# A helical minibinder against a DUF559 domain-containing protein

The starting design is a 70-residue minibinder that lays two helices against a DUF559 domain-containing protein from Actinomycetes. Every structure and binding outcome here comes from prediction rather than measurement.

Target: MIQRHSPEEALVVLESAVNLELIAPADARALINAAPVRKRRALEHFQLGAQSGSETRLRLFFQQRRVKVKSQAFIPGVGRVDMLVGRSWIVEADSHAHHSAGFNIEVDRDRDLNAWELGYERTRFTYQQIWWSWERTQQALLAGLASKRHLRPPKPRAA

Starting design: SPPNPDELSDEQLLRIFSRFDRFLKNLKRIAEERGFSEEQEEDMFEIALVVLDFALFKAVIKAREERAAQ

Predicted starting complex, target first:
């Protein structure tokens, strides 16, 4: 990741992170030194970490408001989802998976259709929406909670 | 076991996220001042996510060490 970017962008980010005490200077040096050796593996590792942090931000939003949420829920016919809010609302942090080799759009679309047919609402947020646009994303989440649809069980649409 | 942000308290998570939000706001300001293109801003954001991952990792490791010392 860092190796693909202009030194200017990397220096701006890392200097700012140290100045704001998000990381120590030694950590910034370690990030610079580690990137060239294990480029593909390091990228995959950090993408998974960013996914975990993004999911945590969304989960914490609901827990702070005392909304029932089940992380990594398994739904028959749909599969594993990032979180099930209430009884019928699937909320997910969209991974950087569009660039990963394992992504299969046909399988992903089948899961979306299955969830819809079973009566689930599904909302996905990008990392940009969760981090750059958190206030707007919070407004969308609040609107979803205000609808109270998540308090009802999923009602099959195809039957 | 792999570090998981769920090992942190809500208070610790909120502090890290608040610092990260301020960090992102500062990066956007710098990008505007320097006339960064959209591609440069996206590159900056990708690196910023690496910083978040590292900050969360270190926080979990520290929390584990504190529990082991009790």
């Amino acid at each position: 990741m860092i190796q693909r970017h202009s030194p200017e962008e990397a220096l701006v980010v890392l200097e700012s992170a140290v100045n704001l005490e998000l990381i120590a200077p030694a950590d910034a040096r370690a990030l610079i030194n580690a990137a060239p050796v294990r480029k593909r593996r390091a990228l995959e590792h950090f993408q998974l970490g960013a996914q975990s942090g993004s999911e945590t931000r969304l989960r914490l939003f609901f827990q702070q408001r005392r909304v029932k949420v089940k992380s990594q829920a398994f739904i028959p016919g749909v599969g594993r989802v990032d979180m099930l809010v209430g009884r019928s609302w699937i909320v997910e942090a969209d991974s950087h998976a569009h660039h990963s080799a394992g992504f299969n759009i046909e399988v992903d679309r089948d899961r979306d259709l299955n969830a819809w047919e079973l009566g689930y609402e599904r909302t996905r947020f990008t990392y940009q929406q969760i981090w750059w646009s958190w206030e707007r994303t919070q407004q969308a989440l609040l609107a979803g909670l205000a609808s109270k649809r998540h308090l009802r069980p999923p009602k099959p649409r195809a039957a | 076991s792999p570090p998981n942000p769920d090992e942190l308290s809500d208070e610790q998570l909120l502090r890290i996220f608040s610092r990260f939000d301020r960090f992102l706001k500062n990066l956007k300001r710098i990008a505007e001042e320097r006339g960064f293109s959209e591609e440069q801003e996206e590159d900056m954001f990708e690196i910023a996510l690496v910083v978040l991952d590292f900050a969360l990792f270190k926080a979990v490791i520290k929390a584990r060490e504190e529990r082991a010392a009790q």

Residues belong to the binder unless marked as the target's. On helix 1, Phe17, Phe20 and Leu24 gather around target Trp131, while Asp21 and Arg34 form salt bridges with target Arg57 and Glu8, respectively. Helix 2 sets Phe45 against target Trp131 and Trp132, and Phe54 against target Asp27 and Leu31. Each new design is built from, and compared with, the best so far: the incumbent.

## The middle of helix 1 and the start of helix 2

Introduced into helix 1, Phe23 to Leu is a predicted improvement for binding. The ring touches target Val13, Ser16, Ala17, Leu20 and Leu22; leucine keeps only target Ser16, Ala17 and Leu20. Nearby, Arg19 gains a salt bridge to target Glu21, so the smaller side chain may let the helix settle better. This design becomes the incumbent.

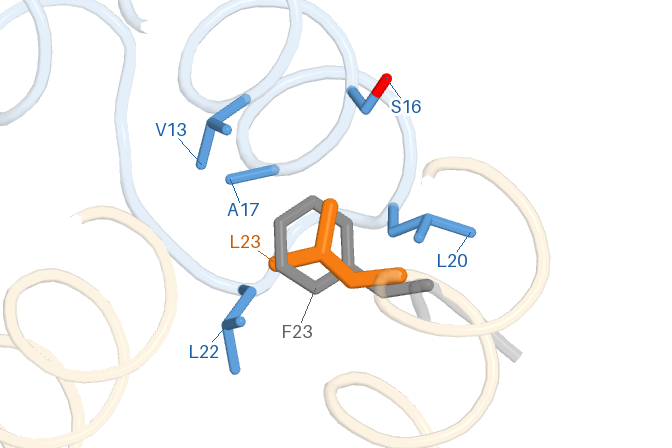
Phe23 to Leu beside target Val13, Ser16, Ala17, Leu20 and Leu22, with the old side chain gray, the new one orange and target residues blue. In every panel, a dashed line is a polar contact in that particular model; a bond that most other predictions lack is treated as absent in the text.

Adding Glu41 to Gln should leave binding about the same. The glutamate, early in helix 2, only grazes target Trp132, and glutamine finds no lasting partner, so this charge seems to matter little. The incumbent stays.

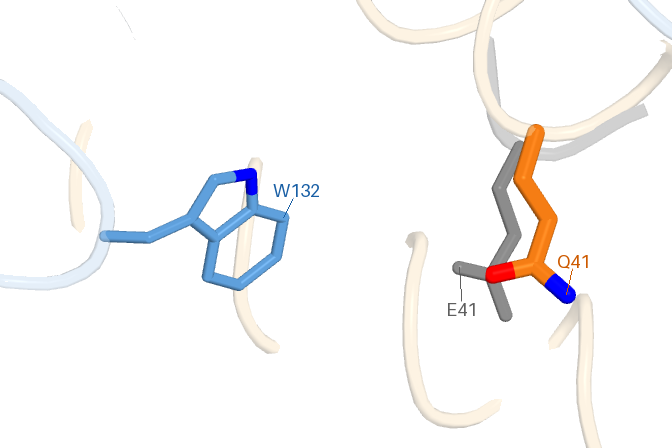
Glu41 to Gln near target Trp132.

The Asp43 to Pro swap largely spares predicted affinity. It removes a negative charge near target Glu9 and adds contact with target His5. Proline's usual cost in a helix may offset that relief, and the swap is not kept.

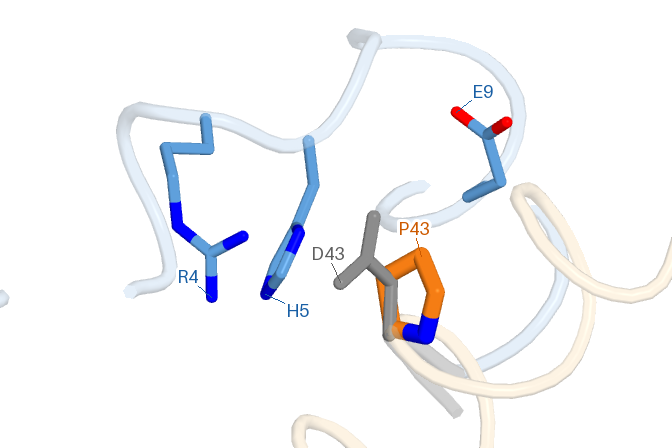
Asp43 to Pro with target Arg4, His5 and Glu9.

For Phe45 to Pro, the affinity prediction is sharply down. Phenylalanine nestles among target Tyr127, Gln128, Trp131 and Trp132, whereas the proline design cannot be placed with confidence. Proline probably both empties this aromatic patch and distorts helix 2.

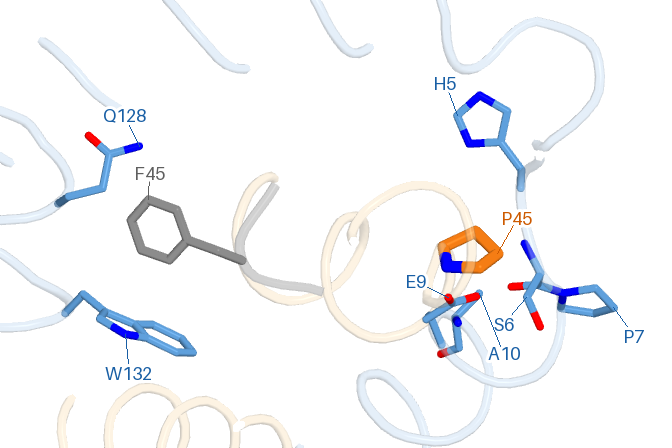
Phe45 to Pro, laid onto the incumbent's pose, with target residues including Glu9, Gln128 and Trp132.

## The N-terminal loop and the length of helix 2

Next is Pro5 to Ile, and predicted affinity improves. In the N-terminal loop, proline touches target Ser52 and Thr56; isoleucine keeps only the serine, and Asp6 loses its salt bridge to target Arg59. These contacts do not explain the gain. Ile5 joins Leu23 in the incumbent.

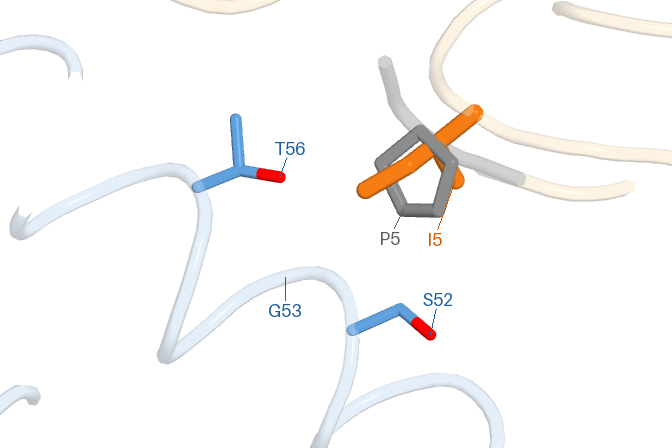
Pro5 to Ile beside target Ser52, Gly53 and Thr56.

Introduced together into helix 2, Phe45 to Met, Val51 to Ala and Phe54 to Ile are a predicted setback. Methionine gives up target Gln128 and Trp131, and alanine gives up target Leu22, although isoleucine adds target Ile23 and Phe46. The lost packing may outweigh the new, but no swap is isolated.

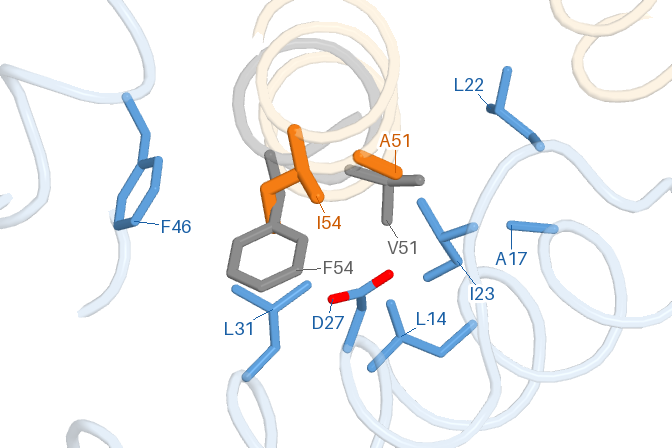
Phe54 to Ile and Val51 to Ala among target Leu22, Ile23, Asp27, Leu31 and Phe46.

Adding Val60 to Ala is expected to make binding much weaker. Neither side chain, late in helix 2, holds a contact with the target. Elsewhere some contacts form and others break, including the hydrogen bond from Lys28 to target Trp132, but they do not explain so large a drop.

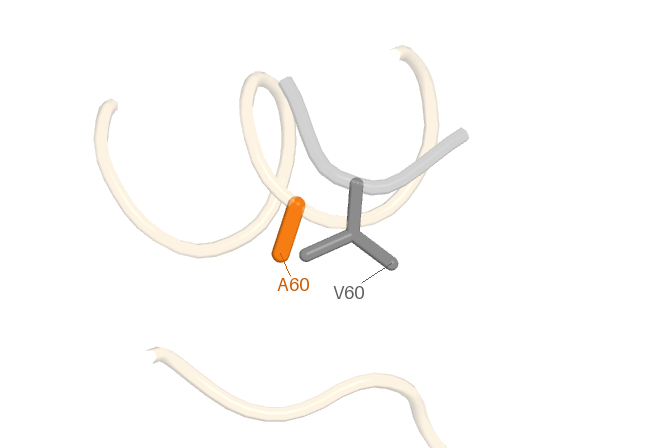
Val60 to Ala, with no target residue close enough to draw.

## The hydrophobic faces of both helices

The swaps Leu14 to Asn, Lys28 to Leu and Leu52 to Phe severely compromise predicted affinity. Asn14 keeps little of leucine's packing against target Leu60 and Gln64, and the Leu28 side chain cannot hydrogen-bond to the backbone of target Trp132. Phe52 stays on target Trp131, but Phe45 and Leu49 leave it. The larger ring may crowd them out, though any of the swaps could be responsible.

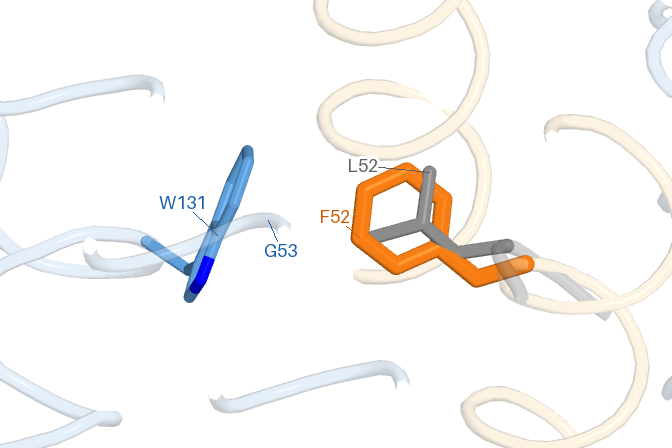
Leu52 to Phe beside target Gly53 and Trp131.

For Val50 to Asp, the affinity prediction is down. Valine, midway along helix 2, just brushes target Leu31, and aspartate makes no stable contact. A likely cost is bringing an unpaired charge close to a nonpolar surface.

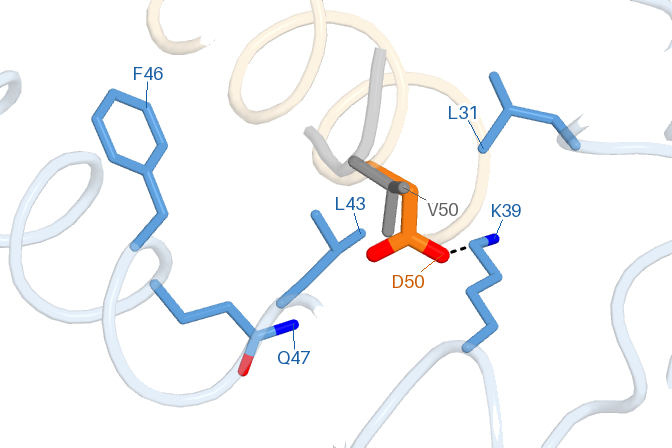
Val50 to Asp near target Leu31, Lys39, Leu43, Phe46 and Gln47.

Next is Phe17 to His, and predicted affinity worsens greatly. Histidine keeps the contacts with target Thr56, Arg57 and Trp131 but loses target Leu60. Its smaller, more polar ring probably cannot cover the hydrophobic stretch between that leucine and the tryptophan.

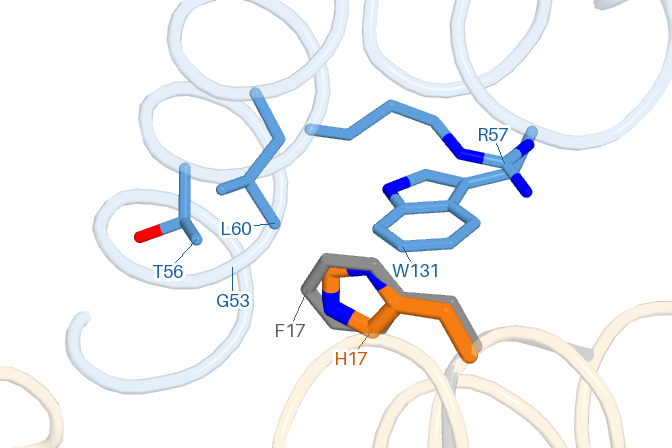
Phe17 to His among target Thr56, Arg57, Leu60 and Trp131.

Introduced together, Ile16 to Gly, Leu23 to Phe and Glu42 to Met are a large predicted setback. In the incumbent, Ile16 skims target Leu22, Leu23 rests on target Ser16, Ala17 and Leu20, and Glu42 has no regular partner. The new design has no reliable placement. Phe23 reverses an earlier gain, but the starting design accommodates it, so glycine loosening helix 1 may also contribute.

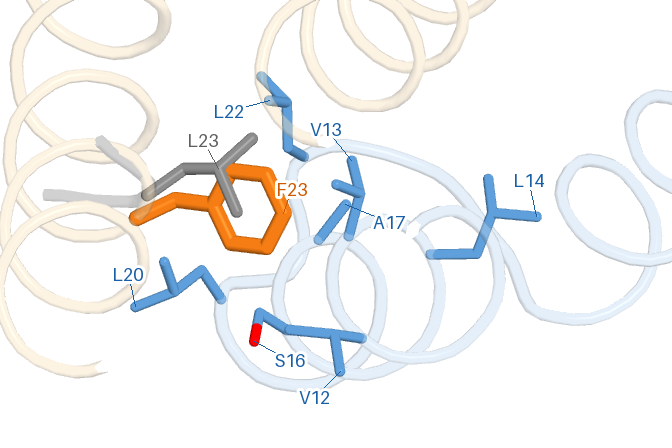
Leu23 to Phe, laid onto the incumbent's pose, near target Val13, Ser16, Ala17 and Leu20.

Adding Glu41 to Ile, Ile47 to Gln and Asp53 to Met is expected to make binding far weaker. Glu41 is peripheral, but Ile47 lies against target Glu9, Ala10 and Val13, and Asp53 hydrogen-bonds to the backbone of target Gly49 and Ala50. The new arrangement is too uncertain to read. Plausibly, the swaps put a polar group on a packing site and a nonpolar one on a hydrogen-bonding site.

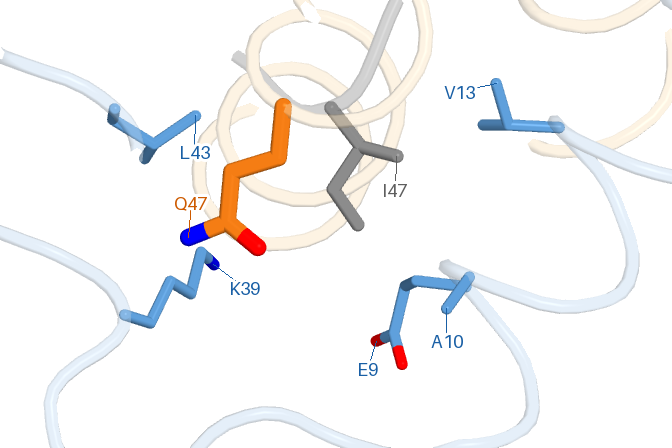
Ile47 to Gln, laid onto the incumbent's pose, near target Glu9, Ala10 and Val13.

The swaps Phe17 to Val, Arg34 to Lys and Phe36 to Tyr strongly compromise modelled affinity. Lys34 preserves the salt bridge to target Glu8, and Tyr36, in the connecting loop, adds a hydrogen bond to that glutamate. Val17 falls short of target Arg57 and Leu60. Given the histidine result, losing Phe17 is the likeliest cause, though it is not isolated here.

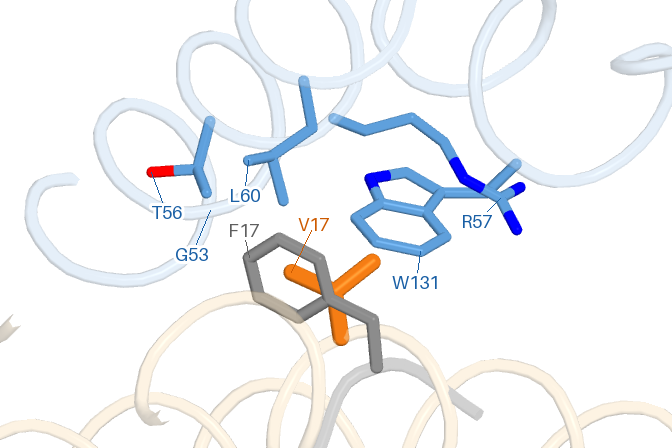
Phe17 to Val among target Thr56, Arg57, Leu60 and Trp131.

## Polar contacts and the rim of the interface

For Lys28 to Trp, the affinity prediction is steeply down. From helix 1, lysine lies along target Trp132 and hydrogen-bonds to its backbone. The new tryptophan does neither, and Phe45 loses target Gln128 and Trp131. This site appears to suit a slender chain with a polar tip better than a bulky ring.

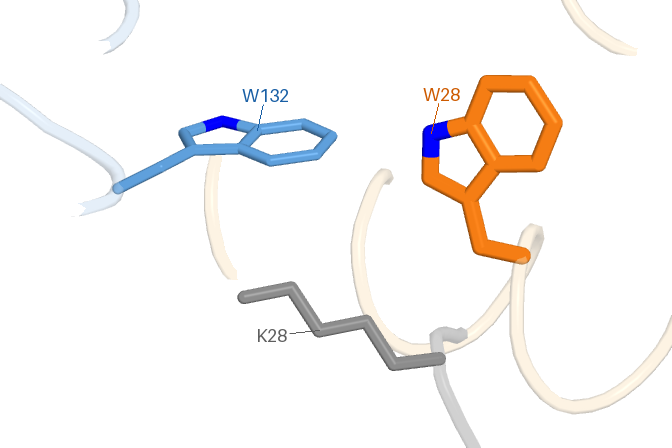
Lys28 to Trp near target Trp132.

Next is Ile5 to Thr, and predicted affinity worsens. Threonine trades packing on target Ser52 for hydrogen bonds to target Gln51, Thr56 and Arg59, while Lys28 loses its bond to target Trp132. Hydrogen bonds at a rim compete with water, which may be why these bring no net benefit.

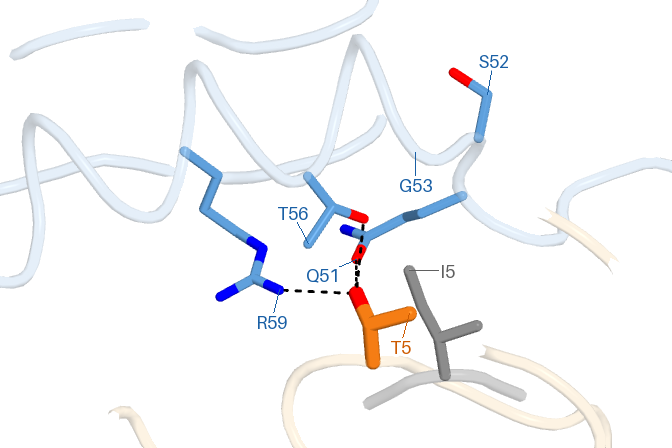
Ile5 to Thr beside target Gln51, Ser52, Thr56 and Arg59.

Introduced together, Asp10 to Leu, Leu27 to Val and Asp53 to Asn are a major predicted setback. Position 10 still touches target Leu60, but Leu14 no longer does. Position 27 leaves target Val12 and Val13 for target Trp132, and Asn53 lacks the hydrogen bonds to target Gly49 and Ala50. A carboxylate generally accepts backbone hydrogen bonds more strongly than an amide, but the lost packing could matter as much.

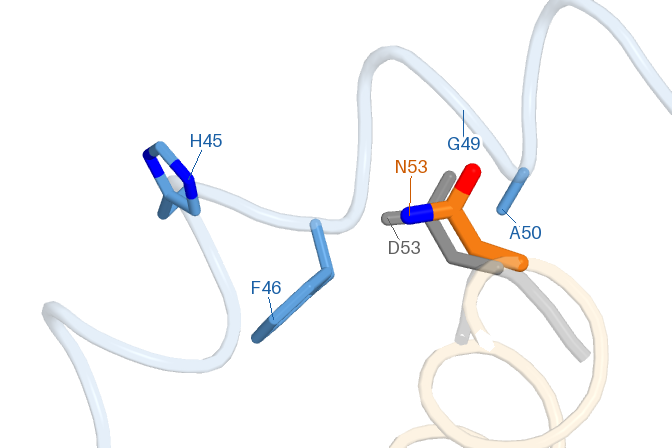
Asp53 to Asn with target His45, Phe46, Gly49 and Ala50.

Adding Ser18 to Asp, Glu46 to Phe and Phe54 to Val is expected to make binding tighter. Position 18 has no steady contact before or after. Phe46 reaches target Leu43, where glutamate had no partner, and Val54 keeps target Asp27 and Leu31 while adding target Ile23. Broader hydrophobic packing along helix 2 is a plausible reason, but the credit cannot be divided. All three swaps enter the incumbent.

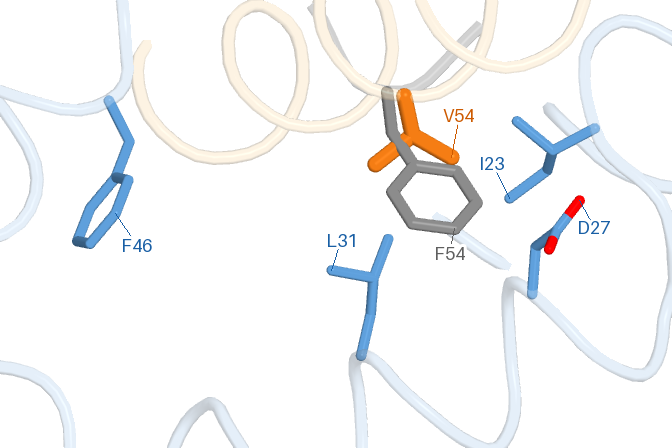
Phe54 to Val among target Ile23, Asp27, Leu31 and Phe46.

The swaps Asp21 to Phe, Ile30 to Leu and Glu41 to Leu severely compromise computed affinity. Position 21 exchanges its salt bridge to target Arg57 for packing on target Phe46, Trp131 and Trp132. Leu30 loosens contact with target Val12, and Leu41 loses a faint one with target Trp132. The whole binder shifts, taking Leu14 off target Leu60 and Gln64, so the salt bridge may help hold it in register.

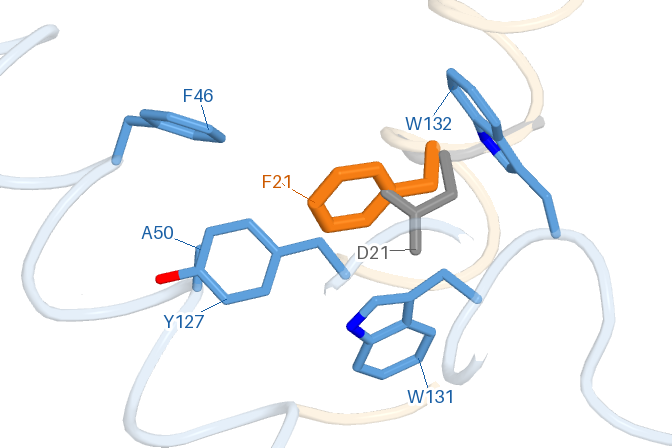
Asp21 to Phe, with the old binder laid onto the new pose, near target Phe46, Trp131 and Trp132.

For Ile5 to Thr, Leu27 to Met and Asp43 to Ser, the affinity prediction is down. Thr5 again leaves target Ser52 to hydrogen-bond with target Thr56 and Arg59. Met27 keeps target Val13 but loses target Val12, and Ser43 removes the like charge near target Glu9. Thr5 is unfavorable by itself, so the effect of the other swaps remains unclear.

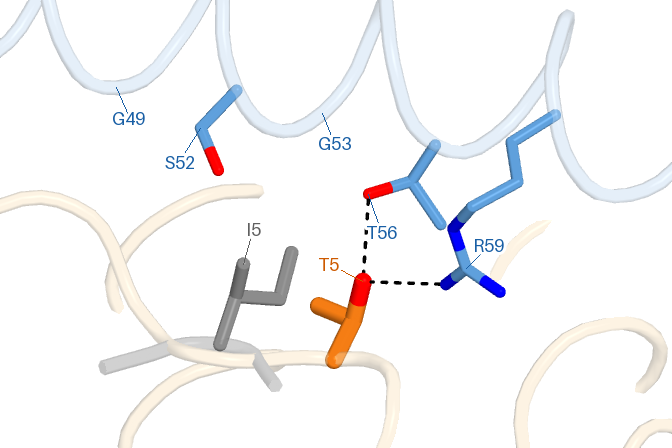
Ile5 to Thr near target Gly49, Ser52, Thr56 and Arg59.

## The whole interface

The best design carries Phe23 to Leu, Pro5 to Ile, Ser18 to Asp, Glu46 to Phe and Phe54 to Val. It is predicted to bind far better than the start, with a confidently modelled interface.

Final design: SPPNIDELSDEQLLRIFDRFDRLLKNLKRIAEERGFSEEQEEDMFFIALVVLDVALFKAVIKAREERAAQ

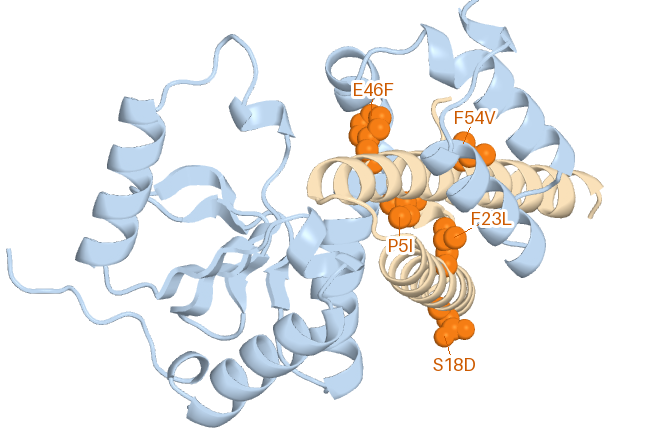
The final complex, with the target pale blue, the binder pale orange and side chains that differ from the start as orange spheres.

The predictions favor a hydrophobic core around target Trp131 and Trp132, carried by phenylalanines at binder positions 17 and 45 and flanked by Phe20, Leu24, Leu49 and Leu52. They prefer leucine to phenylalanine at position 23, and isoleucine to proline or threonine at position 5. Leu27 and Ile47 cover target Val13, and Phe46 and Val54 extend the packing, though all four are tested only alongside other swaps.

Around that core, the predictions favor specific polar links: Lys28 to the backbone of target Trp132 and, on the weaker evidence of combined swaps, Asp21 to target Arg57 and Asp53 to the backbone of target Gly49 and Ala50. They argue against shrinking the core rings, putting proline at position 45, a bulky ring at 28 or a negative charge at 50, and trimming Val60 merely because it makes no steady contact with the target.